Side-chain substitutions in a minibinder against Alternaria glutathione transferase

Target, Alternaria glutathione transferase: MGLVIHHLQRSQSERIVWLCEELGIDYELKIYQRECGSLGAPSNLKAIHPTGTTPVIHDGEITISESGAIMDYILGRYGNGALTAPSNASNFSDYVFWYHWGIATFQSTTMTLIYVRKAGVEETHPVLQALNQKITDALEMMDRRLIQCPWLAGDEFTAADVYAVFIVTTMRLFTPFPLSGYSGIKRWLKSIGQRPAYERMIEKAEQGENRGQVPVFCDEAPRPMISY

Starting binder, 82 residues: GDRKALKELIAEANAFANSGESSVLHKILLDHLFKVIKKIEDAIDGKSGLSDKERKKEIKRLIKRGQQVVKTMRELQNNPLL

Predicted starting complex, target first:
């Protein structure tokens, strides 16, 4: 049995489709639409793994959830060293930092902000002010890095970049923020948009009216997909 | 009425508190829910300083806010957006 990617349109599972395109590996793509109203995943997608979340994949009898776990699985099983930094590489510590920072800090903070807003907490509340400041700090640190280096891990495009792009693009449909003033991030996104594998991912993963919504590279905060 | 809605919010908050969930987001939302409940209780008890008309409007607004928090906490558990 081959690799099967379960992709929810306009969600973080785009990372997995993109990773596979960058690696040039074969996969079957199953596309799911968001529920009307709730905009959540349909029940048949949620049932695939106990987490009930996306991304989720099959590889034969193996079923894996979690973006980082899936990426490490694919890179380790099929990547043959591509898009990673080996432990003896000069950029190993940068690769490990930016990859795990994206997972543990940047995405988690942005998810928290989305749900706190969805719960109706006022923008003047200290919790929202603190979360907004943490996101600003994250964007500034990421921008400064990308002014200094072409990619997050340095001179080479890696899985750290593959993980991070969703957070500053498609995720903005859920918690809008502008990219104005982040010249390093904008240059980096321009480079990513020119990658043939990224273009193929968008074409394969996003269909119909969704094609007009992605990639979310606009300077201005985009129109949100969800209401508060 | 309003007392029934408050009772339901309290029951939901206690169920979430007893769920064993420990995530930072769960704790933030639960804390907010308890604060909204406290504001409803204060408004019902006449501790808000509002006129009777203003107080009734505020109670309805706060109940709707508490229900929004409960809905969000259920969505987080059952139907994540991302």

The site centers on the target helix bearing Tyr115, Lys118 and Ala119, and the loop after it. The binder's second and third helices lie against this stretch, while its tail reaches a hydrophobic patch formed by target Met111, Met171 and Phe174. All structures and binding outcomes here are predicted, not measured. Each mutant is made from the best design so far, called the template, and compared with it.

1. Q: Binder Glu75, in the third helix, forms a salt bridge with target Lys118. Would changing glutamate 75 to lysine give better or worse predicted binding?

A: Worse than the template, which stays. The mutant cannot be placed reliably on the target. The likely reason is that an attraction to Lys118 gives way to repulsion between positive charges.

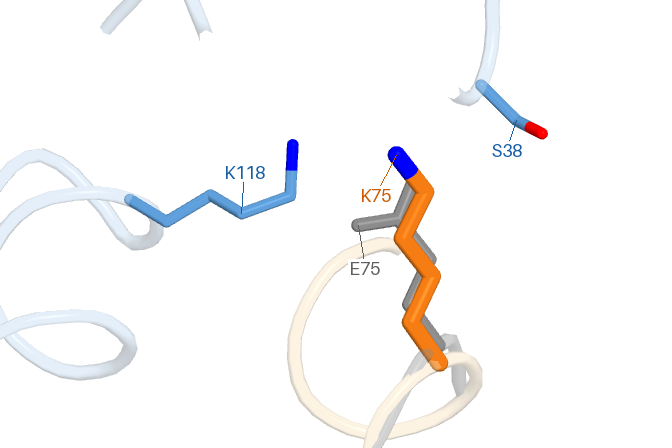
Glutamate 75 to lysine, overlaid on the template's pose near target Ser38 and Lys118, with the old side chain gray, the new one orange and target residues blue. Throughout, dashed lines are the polar contacts of just the one model drawn; only those that persist from model to model count as bonds in the text.

2. Q: Binder His32, in the second helix, rests against target Val121. Does changing histidine 32 to tyrosine weaken or strengthen the modelled grip?

A: It strengthens the modelled grip greatly, and this mutant becomes the template. Tyr32 keeps the Val121 contact, lies against target His125 and hydrogen bonds to target Glu122, although binder Val69 eases away from target Ala119. The larger ring and its hydroxyl probably reach more of the target loop.

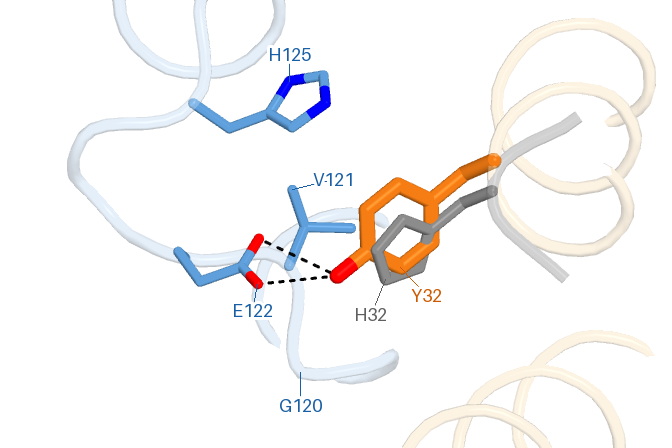
Histidine 32 to tyrosine, with target Val121, Glu122 and His125.

3. Q: Binder Thr72, in the third helix, touches target Tyr115, Lys118 and Ala119 and hydrogen bonds to the backbone of the last two. Might changing threonine 72 to isoleucine be expected to impair binding?

A: Yes, much poorer binding is expected, and the template stands. No dependable pose emerges. Isoleucine is bulkier and lacks the hydroxyl, so it probably crowds the target helix while forfeiting the hydrogen bonds.

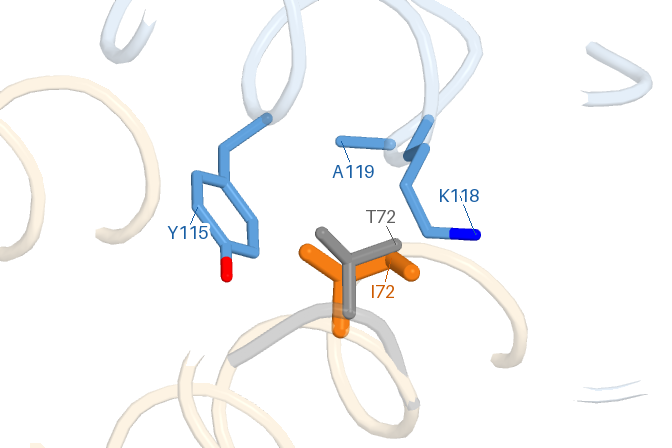
Threonine 72 to isoleucine, with target Tyr115, Lys118 and Ala119.

4. Q: Binder Leu29, in the second helix, sits against target Val116. How does leucine 29 to methionine look for predicted binding?

A: Very poor; predicted binding deteriorates sharply, so Leu29 stays. The mutant's placement is uncertain. Both residues are hydrophobic, which suggests that branched leucine fits here in a way that longer, more flexible methionine does not.

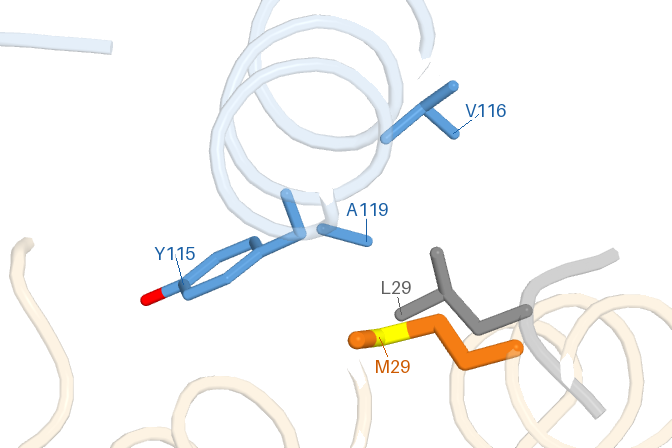
Leucine 29 to methionine, with target Tyr115, Val116 and Ala119.

5. Q: Binder Glu75 still pairs with target Lys118. Is glutamate 75 to tyrosine a predicted gain, loss or wash?

A: A large predicted loss, leaving the template unchanged. The binder adopts a different pose, with Tyr75 against target Lys186 and Phe217, outside the original site. Losing the charge pair may help dislodge it, though that need not be the whole explanation.

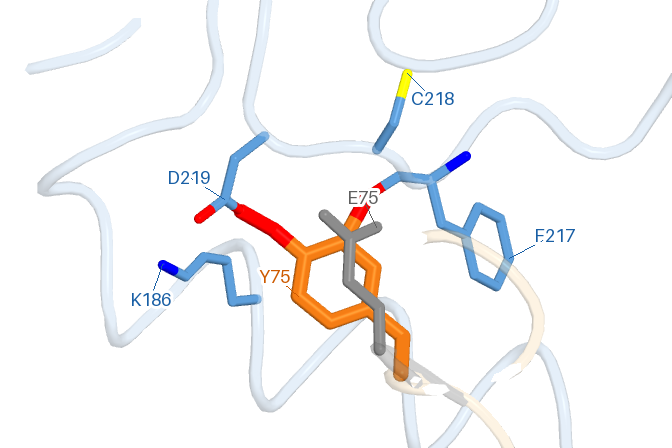
Glutamate 75 to tyrosine, with the template overlaid on the mutant's pose near target Lys186 and Phe217.

6. Q: Binder Ile28, in the second helix, touches target Val127. Binder Arg65, in the third, hydrogen bonds to the backbone of target Gly120 and pairs with Glu122. In the tail, Leu81 contacts target Leu39, Tyr115, Phe174 and Ile226, and its backbone bonds to Arg34 and Tyr115. Would isoleucine 28 to leucine, arginine 65 to tryptophan and leucine 81 to methionine together give better or worse predicted binding?

A: Far worse in the prediction, so none is kept. No trustworthy pose results. Removing arginine's salt bridge or reshaping either hydrophobic contact could be responsible, but the effects cannot be separated.

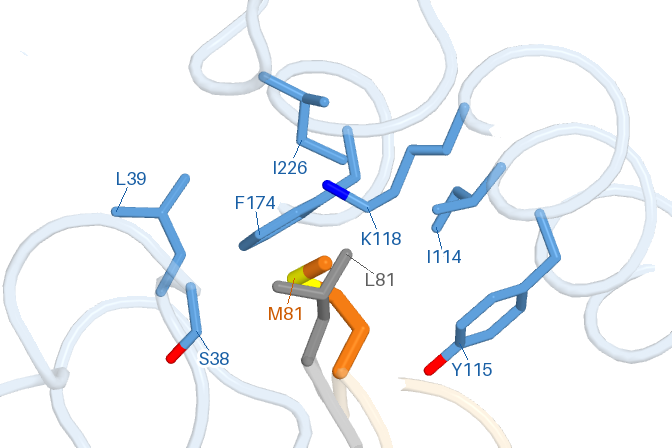
Leucine 81 to methionine, with target Leu39, Tyr115, Phe174 and Ile226.

7. Q: Binder Leu76, in the third helix, leans on target Tyr115. Does changing leucine 76 to alanine weaken or strengthen the computed grip?

A: It strengthens the computed grip, making this the new template. Ala76 still touches Tyr115, while the backbone of binder Asn78 loses a hydrogen bond to target Lys46. These contacts do not explain the gain, though alanine's strong preference for helices may contribute.

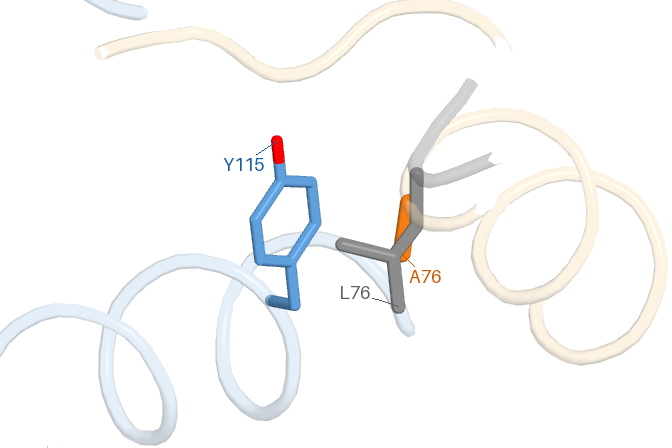
Leucine 76 to alanine, with target Tyr115.

8. Q: Binder Val69, in the third helix, only grazes target Ala119. Might the valine 69 to threonine mutant be expected to bind more poorly?

A: Yes, poorer binding is expected, and Val69 remains. Thr69 does add a hydrogen bond to the backbone of Ala119. That bond may not repay the cost of stripping water from the new hydroxyl.

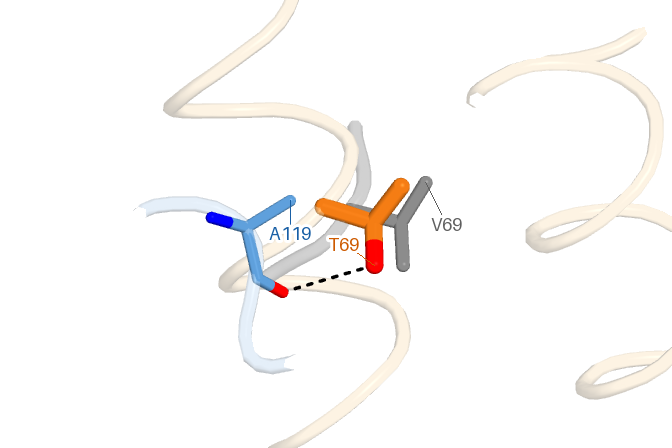
Valine 69 to threonine, with target Ala119.

9. Q: Binder Tyr32 lies against target Val121 and His125 in the current template. How does tyrosine 32 to asparagine look for predicted binding?

A: Very poor; predicted binding falls steeply, and the template keeps its tyrosine. The mutant finds no convincing pose. Short, polar asparagine presumably cannot cover the loop surface that an aromatic ring spans.

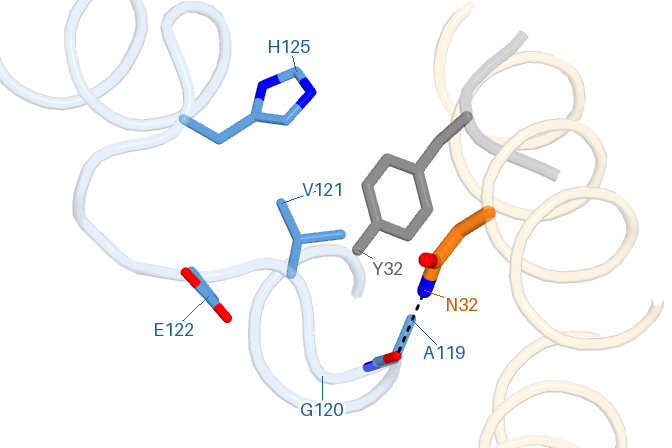
Tyrosine 32 to asparagine, with target Val121, Glu122 and His125.

10. Q: Binder Lys35, in the second helix, makes no lasting target contact. In the tail, Asn79 hydrogen bonds to target Lys46, while Leu82 touches target Met111, Phe166, Met171 and Phe174 and bonds through its backbone to Thr54. Are lysine 35 to glutamate, asparagine 79 to glutamate and leucine 82 to phenylalanine together a predicted gain, loss or wash?

A: A predicted gain, and all three enter the template. Glu35 hydrogen bonds to target His125, and Glu79 merely brushes target Lys46 and Tyr115. Phe82 keeps the hydrophobic contacts and adds target Ser11 and Gln12, but the Thr54 bond goes, as does the contact of binder Leu81 with target Ile226. The new hydrogen bond and broader ring may both help, but neither is tested alone.

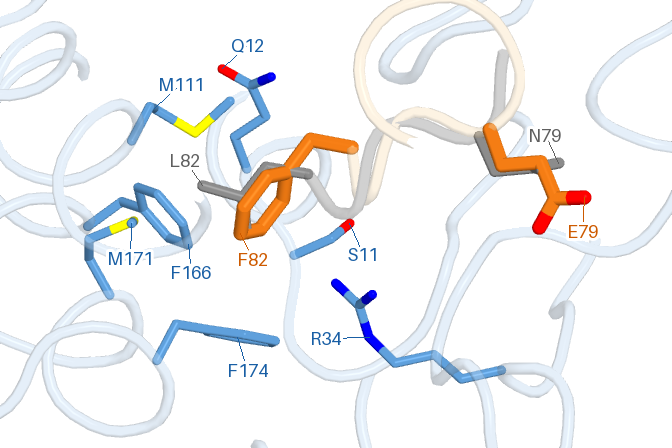
Leucine 82 to phenylalanine and asparagine 79 to glutamate, with target Ser11, Gln12, Met111, Phe166, Met171 and Phe174.

11. Q: Binder Ile28 touches target Val127, and binder Glu79 skims target Lys46 and Tyr115. Binder Leu81 contacts target Leu39, Ile114 and Tyr115, its backbone bonding to Arg34 and Tyr115. Would isoleucine 28 to valine, glutamate 79 to phenylalanine and leucine 81 to phenylalanine give better or worse predicted binding?

A: Worse in the prediction, so the template holds. Val28 still meets Val127, while Phe79 touches target Ser38 and Gly40 and bonds through its backbone to Tyr115. Phe81 keeps Arg34 and Ile114 but trades Leu39 and Tyr115 for target Phe174 and Ile226. Two added rings may rearrange the tail unfavorably, though the smaller valine could also matter.

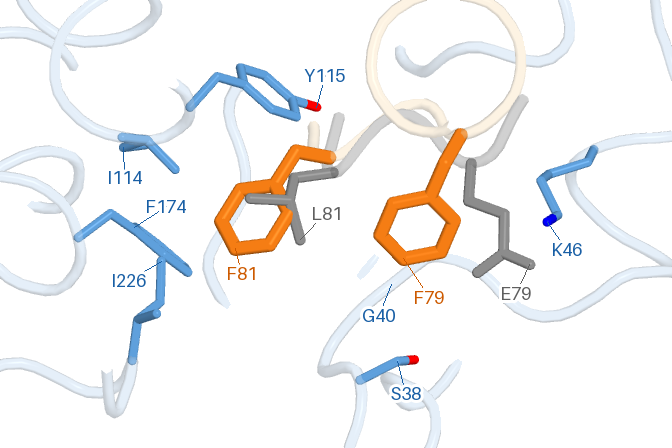
Leucine 81 to phenylalanine and glutamate 79 to phenylalanine, with target Ser38, Gly40, Ile114, Tyr115, Phe174 and Ile226.

12. Q: Binder Phe82 nestles among target Ser11, Gln12, Met111, Phe166, Met171 and Phe174. Does changing phenylalanine 82 to methionine weaken or strengthen the modelled grip?

A: Neither; the modelled grip is essentially unchanged, and Phe82 stays. Met82 touches target Phe174 and Ile226. The final residue apparently does not need a ring or such extensive contact.

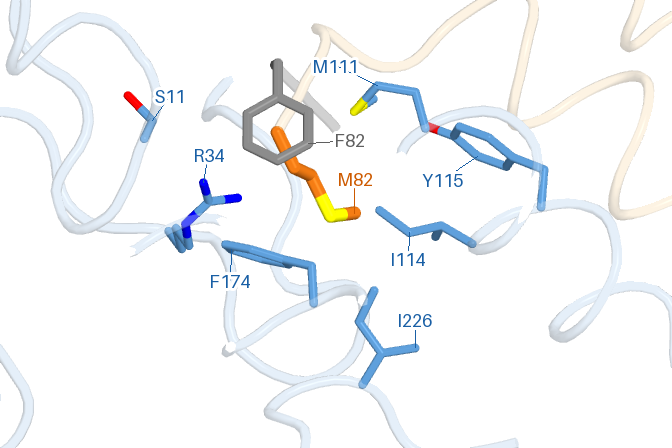
Phenylalanine 82 to methionine, with target Met111, Phe174 and Ile226.

13. Q: Binder Asp2 and Lys7, in the first helix, and Ser51, in a loop, have no consistent contact with the target. Might aspartate 2 to proline, lysine 7 to alanine and serine 51 to proline be expected to impair binding?

A: No; predicted binding is similar, and the template is retained. The new residues also stay clear of the target, which probably explains the lack of effect.

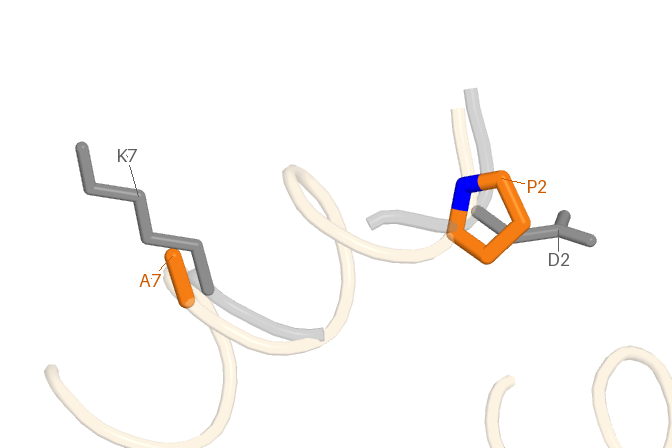
Aspartate 2 to proline and lysine 7 to alanine, with no target residue near enough to draw.

14. Q: Binder Arg65 engages target Gly120 and Glu122, binder Ala76 touches target Tyr115, and binder Phe82 covers the hydrophobic patch. How do arginine 65 to histidine, alanine 76 to tryptophan and phenylalanine 82 to alanine look for predicted binding?

A: Unremarkable, with predicted binding about the same and the template unchanged. His65 touches Gly120 without arginine's polar bonds, and Trp76 lies against Tyr115. Ala82 contacts target Met111, Met171 and Phe174 and makes a backbone-to-backbone hydrogen bond with Gln12. Target Lys118 loses its packing with binder Thr72 and its salt bridge with binder Glu75. Gains may offset losses, but the contacts do not settle how.

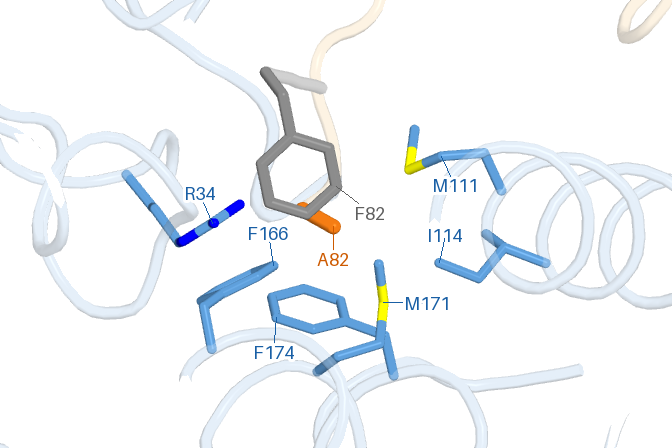
Phenylalanine 82 to alanine, with the template overlaid on the mutant's pose near target Met111, Met171 and Phe174.

15. Q: Binder Leu29 meets target Val116, binder Glu79 lightly touches target Lys46 and Tyr115, and binder Leu81 engages target Arg34, Leu39, Ile114 and Tyr115. Are leucine 29 to tryptophan, glutamate 79 to isoleucine and leucine 81 to serine a predicted gain, loss or wash?

A: A large predicted loss, and none is carried forward. The binder has no reliable placement. Tryptophan may be too bulky beside Val116, and serine gives up hydrophobic surface, but no single substitution can be blamed.

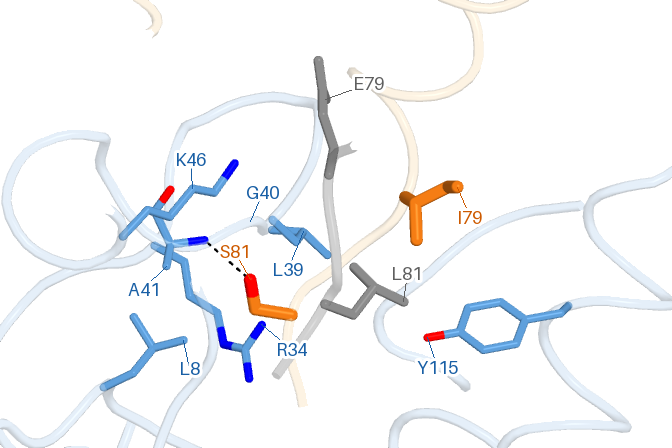
Leucine 81 to serine and glutamate 79 to isoleucine, with target Arg34, Leu39, Lys46 and Tyr115.

The best design overall is mutant 10, predicted to bind far better than the start: GDRKALKELIAEANAFANSGESSVLHKILLDYLFEVIKKIEDAIDGKSGLSDKERKKEIKRLIKRGQQVVKTMREAQNEPLF

It differs from the start at Tyr32, Glu35, Ala76, Glu79 and Phe82, and its interface is modelled with confidence.

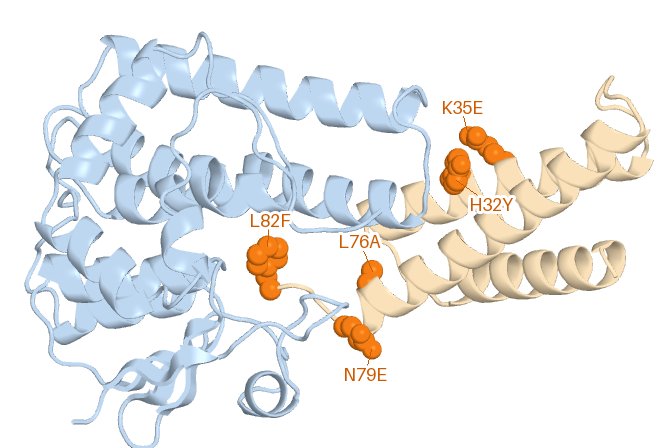
The whole final complex, with the target pale blue, the binder pale orange and side chains that differ from the start as orange spheres.

On the binder's second helix, the predictions favor tyrosine at 32 against target Val121 and His125, and leucine at 29 against target Val116. On the third, they favor small, hydroxyl-bearing threonine at 72, glutamate at 75 facing target Lys118, and alanine over leucine at 76. One combination tolerates both tryptophan at 76 and loss of the Lys118 salt bridge, so those last two preferences are not absolute. Glutamates at 35 and 79 with phenylalanine at 82 are favored as a group, although 82 also accepts methionine and, in combination, alanine. Ile28 and Leu81 supply hydrophobic contacts that seem worth keeping, on evidence from combined substitutions only.

The predictions disfavor methionine at 29, asparagine at 32, threonine at 69, isoleucine at 72, and lysine or tyrosine at 75.